Reading an antibody interface on a Cro/Cl family regulator

How does an antibody grip a surface where small side chains and exposed backbone lie among charged residues? Polar groups that lose their water need new partners, and nonpolar groups need a close fit. That is the problem posed by a patch of helices and connecting loops on a Cro/Cl family transcriptional regulator from Comamonadaceae. All structures and binding effects described here are computed predictions, and none is an experimental finding.

Target sequence: MNALDIAIKNAGGVGKLAAAIGVGQPVVSNWRARGTTPDAVHCVAIERATSGVVTRQALRPEDWHLIWPELLAGAGAEAVTQEPAHG

Starting antibody Fv, heavy and light variable domains: VH: EVQLVESGGGVVQPGGSLRLSCAASGFTLNDYSMSWIRQAPGKGLEWVSGITWKINLTYYRDSVKGRFTISRDNSRKTLYLQMNSLRAEDTAVYYCARRDPSVGYYVGLDYWGQGTTVTVSS VL: DIVMTQTPLSLPVTPGEPASISCRSNQDVSLNGVINFLEWYLQKPGQSPRLLIYKASNRASGVPDRFSGSGAGTDFTLRISRVEAEDVGVYYCMQSLLHPPTFGQGTKVDIK

Here is the predicted structure of the unmutated complex.
Amino acid sequence: MNALDIAIKNAGGVGKLAAAIGVGQPVVSNWRARGTTPDAVHCVAIERATSGVVTRQALRPEDWHLIWPELLAGAGAEAVTQEPAHG
Amino acid sequence: EVQLVESGGGVVQPGGSLRLSCAASGFTLNDYSMSWIRQAPGKGLEWVSGITWKINLTYYRDSVKGRFTISRDNSRKTLYLQMNSLRAEDTAVYYCARRDPSVGYYVGLDYWGQGTTVTVSS
Amino acid sequence: DIVMTQTPLSLPVTPGEPASISCRSNQDVSLNGVINFLEWYLQKPGQSPRLLIYKASNRASGVPDRFSGSGAGTDFTLRISRVEAEDVGVYYCMQSLLHPPTFGQGTKVDIK
């Protein structure tokens, strides 16, 4: 299941995810229908709304490293279990 | 050091209410996702309810939805579970547990409290 | 809800020997087919559960390297390379991809 579909399902539907991230329902519907990726701000909002299950990297697999190059230091750091400031 | 301490368990009759508390120390409560997990006597673990970090989205297993309410008070560093309309099947030890939702470092429930016992009986 | 099925439910072990526990889900627990939201917990007798493994294969802080997780999608394994007496207890797998998070039934590991 892709990242956006998981975020929608976990929120309880398109309308509930839209409310959780502060956009109109058509915005979320269009992301899914057109296969477009959410912009950077909404990727962060979705990540927060999903308690980190759906990450910004998972929402933008092709270009997250260009938008958030600071996350590259942790790219292979699945073993890093540091304090809450790890991300 | 990170510590979670549950309290508020007790014996109640069916239909009664209890409020569980989970006192958190050694971390900022609002920066973490929090969960309640229960374990009936001699049985396995069962996730009950959770609350997301920062924005406080709440989730419930179906059997408690509408009866239980999870909340937190960040100024008191305390997570709550208000349990109403209690049933015999709610008898369990209730644990609170923490999850770090941070980007790239999502881990499991890395700290658990000691649990508090809820007994629902006639 | 995603159903998590553990086998075996009871696992007698001899200290020094390897042990394996299987966990199988009725749905794919991977994000984008890549990241498996599968965790392993140990509950020692009289204690709270302790995280062992997250994301199928990452050891949590302080977990000995004799514990390892593997698998993907719907089929996962916890391995203990050499069982020690302190490893007795009940092992649970849990998926955390989709709400509600769900645990397996537990595998009771005992010395025998």

Antibody residues are labelled heavy or light and numbered sequentially along each chain, without an antibody numbering scheme. In the starting model, the heavy chain lies against the target stretch from E47 to V53, while the light chain covers target A3, I6, N10 and A58. Each round mutates the template, meaning the best design so far, and is judged against it.

Round 1. Heavy Y106V, in CDR-H3, is predicted to be about neutral. The tyrosine rests against target G52 and V53, whereas the shorter valine reaches only G52. The antibody also shifts: heavy W53 loses its hydrogen bond to the backbone of target R48, heavy Y59 gains one to the backbone of target A49, and heavy Y105 settles against target A75. These gains may offset the losses. The template stays as it is.

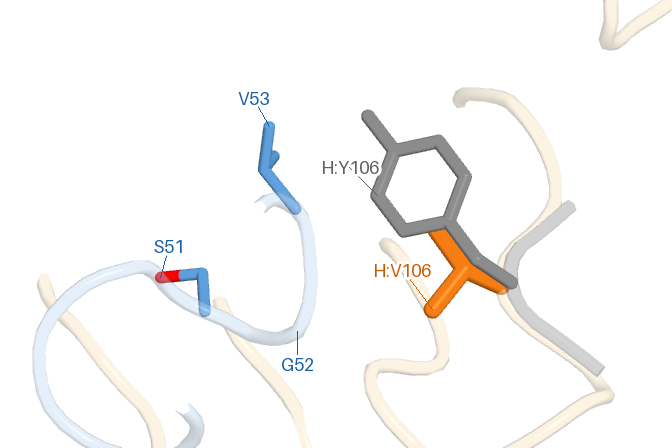
Heavy Y106V near target S51, G52 and V53, with the old side chain in gray, the new one in orange and target residues in blue. These views use one predicted model apiece and draw its polar contacts as dashes; the text counts only contacts that most of the models share.

Round 2. With heavy D100R, also in CDR-H3, the modelled interaction gets far weaker. The aspartate hydrogen-bonds to H86, near the target's C-terminus. Arginine reverses the charge and adds length, which could spoil that pairing or disturb the antibody loop. The variant has no reliable placement on the target, so neither idea can be checked, and the aspartate is kept.

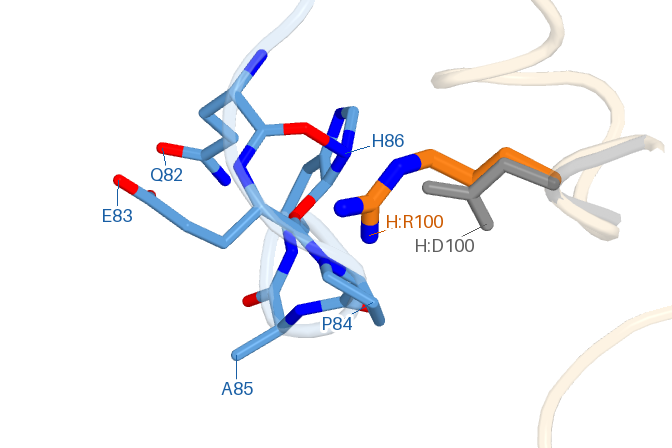
Heavy D100R, with the variant laid onto the earlier design's pose, beside target residues Q82 to H86.

Round 3. Heavy V103N in CDR-H3, paired with light Y54L in the framework, gives a far poorer predicted binder. In the template, heavy V103 packs against target E47, and light Y54 has no lasting contact. Asparagine puts a polar amide where a nonpolar group sat, which may be costly. However, the resulting complex is too uncertain to interpret, and the two effects cannot be separated. Neither mutation is retained.

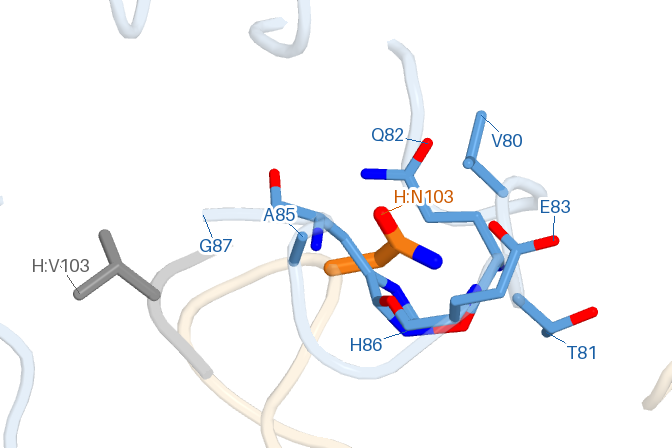
Heavy V103N, with the variant laid onto the earlier design's pose, beside the target's tail, including V80, Q82, E83 and H86.

Round 4. Light L98F, in CDR-L3, comes out behind in the prediction. The leucine lies against I6 on the target's first helix. Phenylalanine is also hydrophobic, but its broad, rigid ring may fit poorly in a space that suits a branched chain. That remains an inference, since the model settles on no convincing arrangement for the variant. Leucine stays.

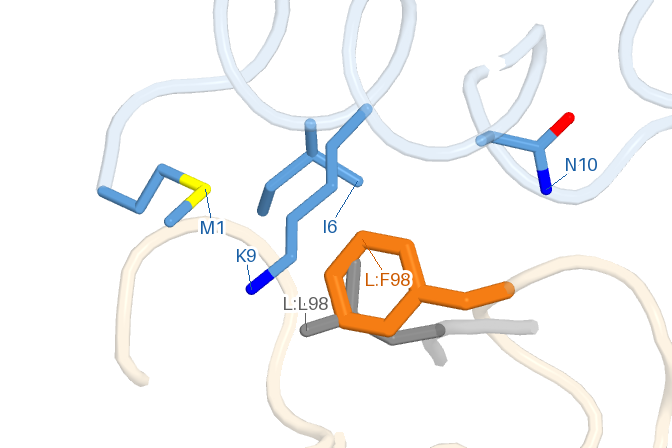
Light L98F near target M1, I6, K9 and N10.

Round 5. The combination of heavy Y105K in CDR-H3 and light N32D in CDR-L1 is inferior by the score. Heavy Y105 only grazes target H86, while light N32 hydrogen-bonds to the backbone at target A3 and A58. An asparagine side chain can both donate and accept hydrogen bonds, but a charged aspartate can only accept them, so part of that bonding could be lost. The new lysine may also contribute, and there is no dependable structure to decide the matter. The template is unchanged.

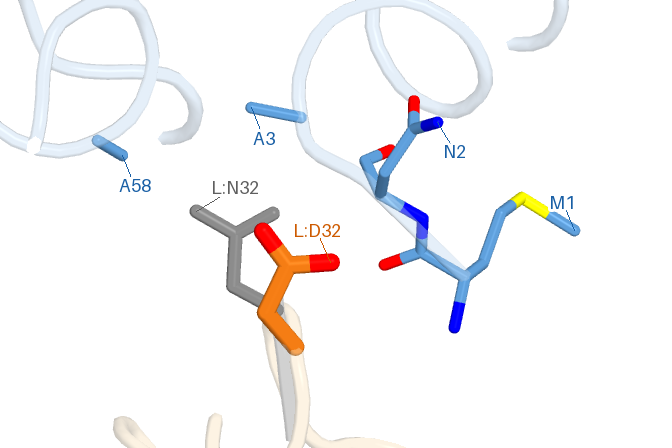
Light N32D, with the variant laid onto the earlier design's pose, near target M1, N2, A3 and A58.

Round 6. Light Q27D, in CDR-L1, leaves predicted binding about where it was. The glutamine has no persistent partner on the target, and the aspartate just brushes target K9. The antibody moves, and heavy Y59 picks up a hydrogen bond to the backbone of target A49. Opposite charges attract, but a glancing encounter exposed to water is often worth little, which may be the case here. The mutation is not adopted.

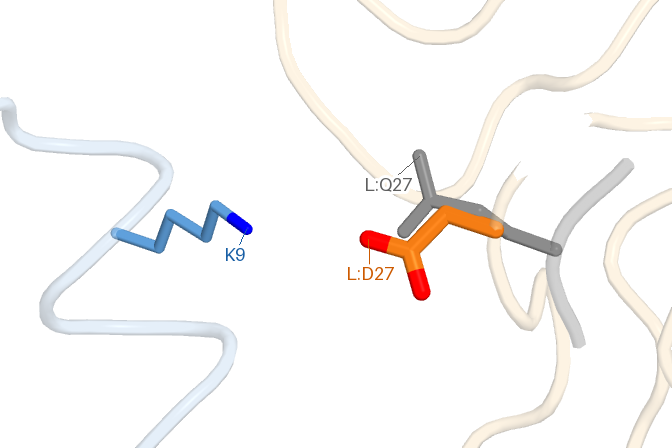
Light Q27D near target K9.

Round 7. Heavy S33Q in CDR-H1 and light N58S in CDR-L2 are together predicted to be strongly deleterious. Heavy S33 hydrogen-bonds to target S51, whereas light N58 makes no regular contact. A serine-to-serine bond implies a close approach, so the longer glutamine may lack room. The variant cannot be positioned with confidence, and the light-chain mutation cannot be ruled out as a cause. Both are set aside.

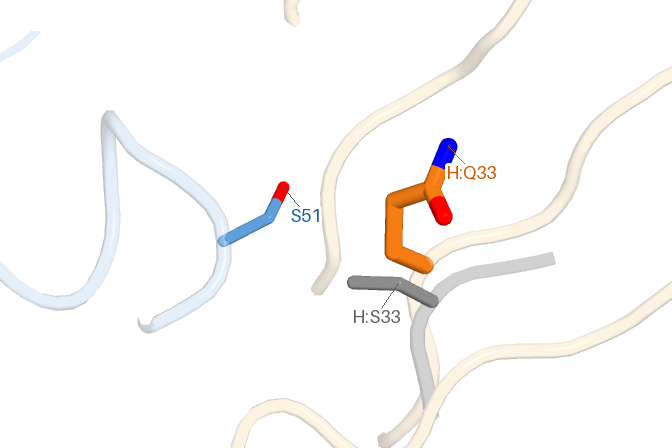
Heavy S33Q near target S51.

Round 8. With heavy P101Y, in CDR-H3, the modelled interaction gets stronger. Proline packs against target S51. Tyrosine instead lies against target E47 and G52 and forms a hydrogen bond to E47. Glycine leaves room for a ring to approach, and glutamate is a good acceptor for a tyrosine hydroxyl. These contacts plausibly outweigh the loss of the bond between heavy W53 and the backbone of target R48. This variant becomes the template.

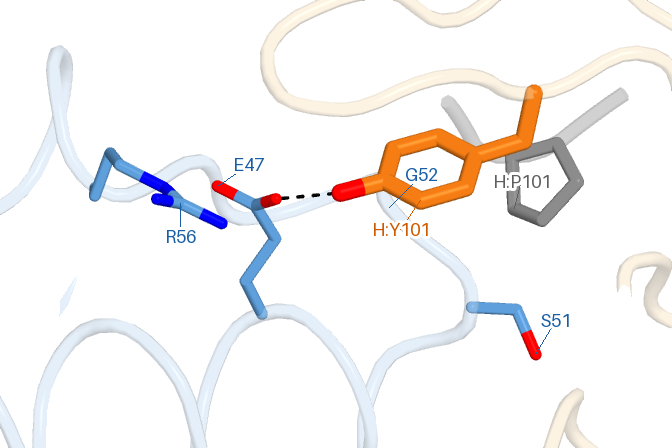
Heavy P101Y among target E47, S51, G52 and R56.

Round 9. Light F37Y, in CDR-L1, yields a better predicted binder. The phenylalanine already packs against target V53. Tyrosine preserves that contact and adds a hydrogen bond to the backbone of the same residue. Because the only added group is a hydroxyl and the other contacts hold, the new bond is the likely source of the gain. The template now carries both heavy P101Y and light F37Y.

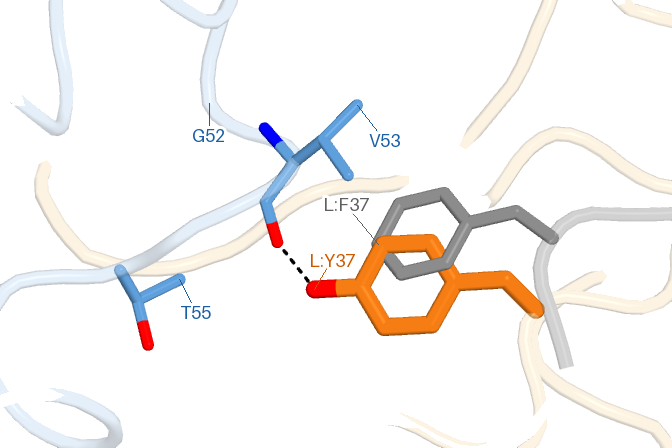
Light F37Y beside target G52, V53 and T55.

Round 10. Heavy S33V, together with the framework mutation light Y54V, is superior by the score. Heavy position 33 trades its hydrogen bond to target S51 for packing against that residue, while light position 54 gives up a faint contact with target A79 and V80. Nearby, heavy T52 now packs against S51 and hydrogen-bonds to the backbone of target R48. Heavy I55 loses contact with target A49, as does light L31 with target V54. A compact valine may help CDR-H2 settle around S51, although neither mutation is tested alone. Both join the template.

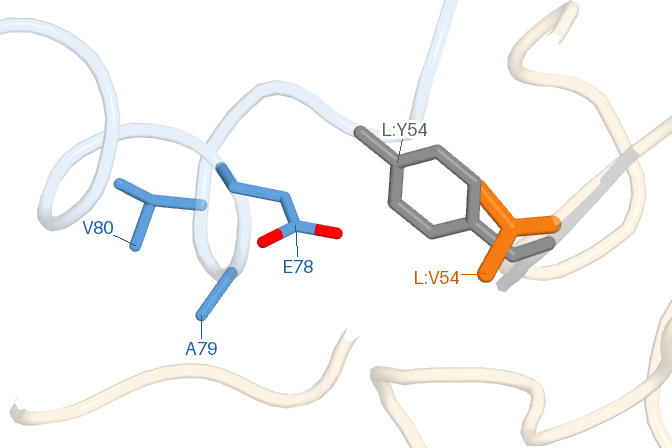
Light Y54V near target E78, A79 and V80.

Round 11. Light L31V, in CDR-L1, falls far behind in the prediction. Leucine spans target A3, I6 and A58, whereas valine keeps A3 and I6 but no longer reaches A58. Light H99 also rearranges at target N10, exchanging its packing and backbone hydrogen bond for side-chain bonding, and heavy T52 loses its bond to the backbone of target R48. Leucine's extra carbon appears to bridge two target helices, and removing it may unsettle the wider interface. The template keeps its leucine.

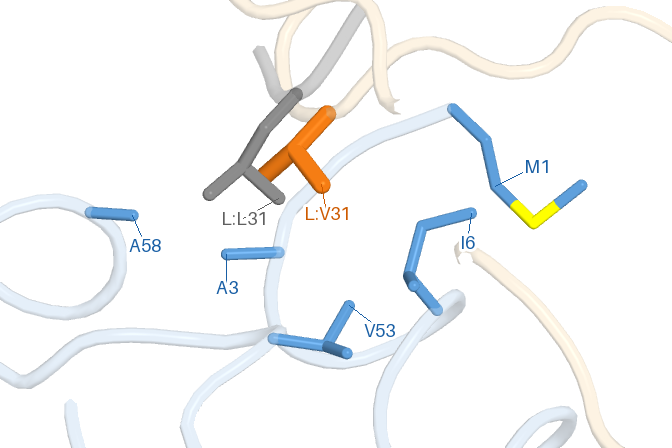
Light L31V among target M1, A3, I6, V53 and A58.

Round 12. Heavy L57A, in CDR-H2, makes a poorer predicted binder. The leucine covers target A20 and A49. Alanine holds no consistent contact, and the antibody changes position. Since the target offers only methyl groups here, the binder probably has to supply the length that closes the gap. The mutation is dropped.

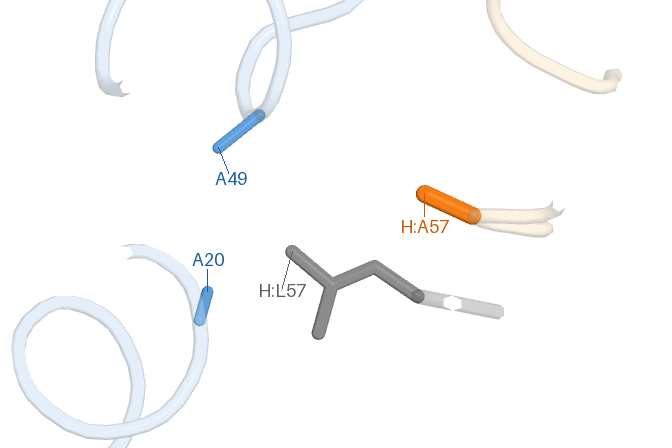
Heavy L57A near target A20 and A49.

Round 13. Heavy Y106S in CDR-H3, combined with light L97M in CDR-L3, is far inferior by the score. By now heavy Y106 only skims target G52, T55 and E78. Light L97 packs against target I6, and its backbone hydrogen-bonds to target N10. Flexible methionine might fit I6 less snugly, or a small polar serine might leave CDR-H3 unsupported. Valine was tolerated at heavy position 106 in round 1, but that was a different substitution in a different template. With no trustworthy model of this complex, the cause stays open, and neither mutation is kept.

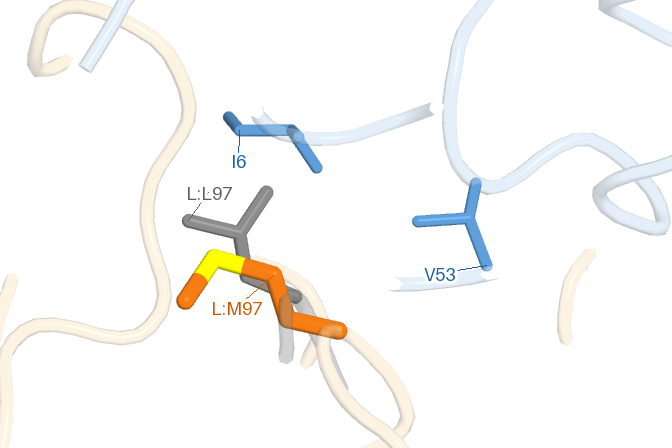
Light L97M near target I6 and V53.

Round 14. Light L98T, in CDR-L3, makes the modelled interaction much weaker. In the current template, the leucine packs against target I6 and K9. Threonine is shorter and partly polar, so it would be expected to cover them less well, though no clear binding geometry emerges. Taken with the phenylalanine result in round 4, this suggests that the position depends on leucine's size and shape as well as its hydrophobicity. The template stands.

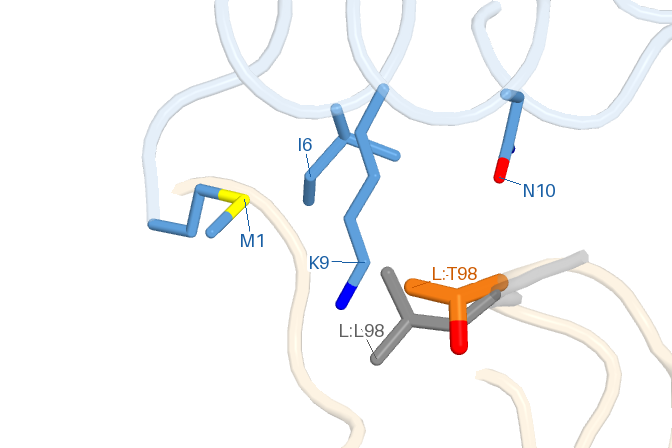
Light L98T near target M1, I6, K9 and N10.

Round 15. Heavy V33N in CDR-H1, with light S57T in CDR-L2, is predicted to be highly deleterious. The asparagine still packs against target S51 and adds a hydrogen bond to its backbone, while light position 57 loses a marginal contact with target Q82. However, heavy T52 loses its bond to the backbone of target R48, and heavy W53 no longer packs against target E47 and S51. The new bond may come at the expense of the surrounding fit. Both amides tried at heavy position 33 appear in variants that fare badly, although each comes with a second mutation. This pair is not carried forward.

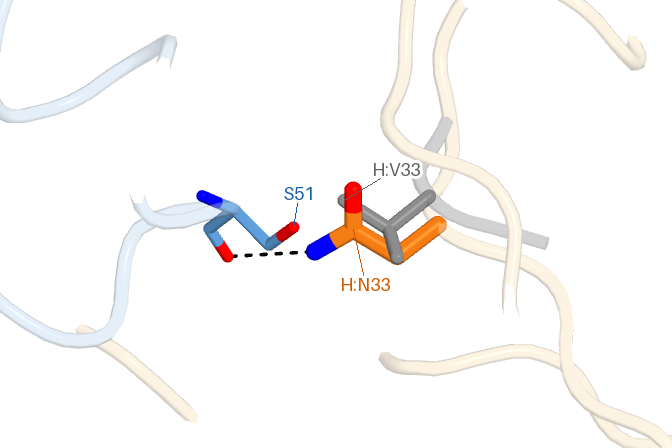
Heavy V33N near target S51.

The best design overall is the template from round 10. It carries heavy S33V and P101Y with light F37Y and Y54V, and it comes out far ahead of the starting antibody in the prediction. Its modelled interface is only moderately certain. In particular, the contacts made by heavy Y101 in round 8 are not among those in the final model, where the backbone of heavy G104 bonds to target E47 and Q57.

Final sequence: VH: EVQLVESGGGVVQPGGSLRLSCAASGFTLNDYVMSWIRQAPGKGLEWVSGITWKINLTYYRDSVKGRFTISRDNSRKTLYLQMNSLRAEDTAVYYCARRDYSVGYYVGLDYWGQGTTVTVSS VL: DIVMTQTPLSLPVTPGEPASISCRSNQDVSLNGVINYLEWYLQKPGQSPRLLIVKASNRASGVPDRFSGSGAGTDFTLRISRVEAEDVGVYYCMQSLLHPPTFGQGTKVDIK

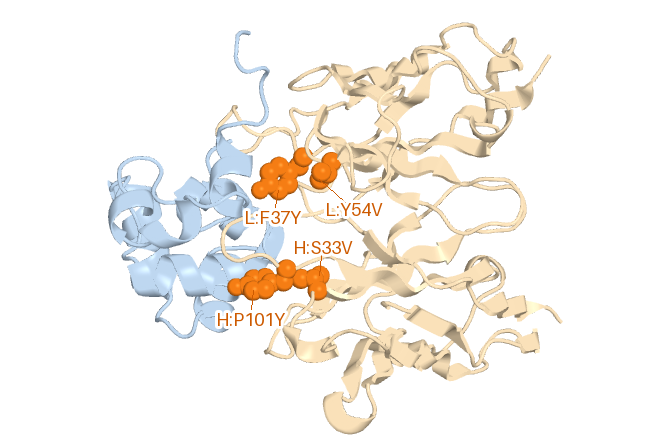
The whole final complex, with the target in pale blue, the binder in pale orange and the side chains that differ from the start as orange spheres.

What does this target want from a binder? On the light chain, the predictions favor leucine at position 31 to span target A3, I6 and A58, and leucine at position 98 to cover target I6 and K9. They also favor tyrosine at light position 37, where it both packs against target V53 and bonds to its backbone. Light N32 bonds to the target backbone, and light L97 and H99 hold target N10. These are sensible residues to preserve, though none is tested alone.

On the heavy chain, the predictions favor a compact residue at position 33 facing target S51, with valine in the best design and T52 and W53 fitting alongside it. They prefer tyrosine to proline at position 101, and a nonpolar side chain at position 57 long enough to reach target A20 and A49.

The predictions argue against shortening the leucines at light 31, light 98 and heavy 57, putting a phenylalanine ring at light 98, or reversing the charge at heavy 100. Less firmly, they also argue against amides at heavy 33. Overall, they favor close nonpolar packing, with hydrogen bonds added where the surrounding fit survives.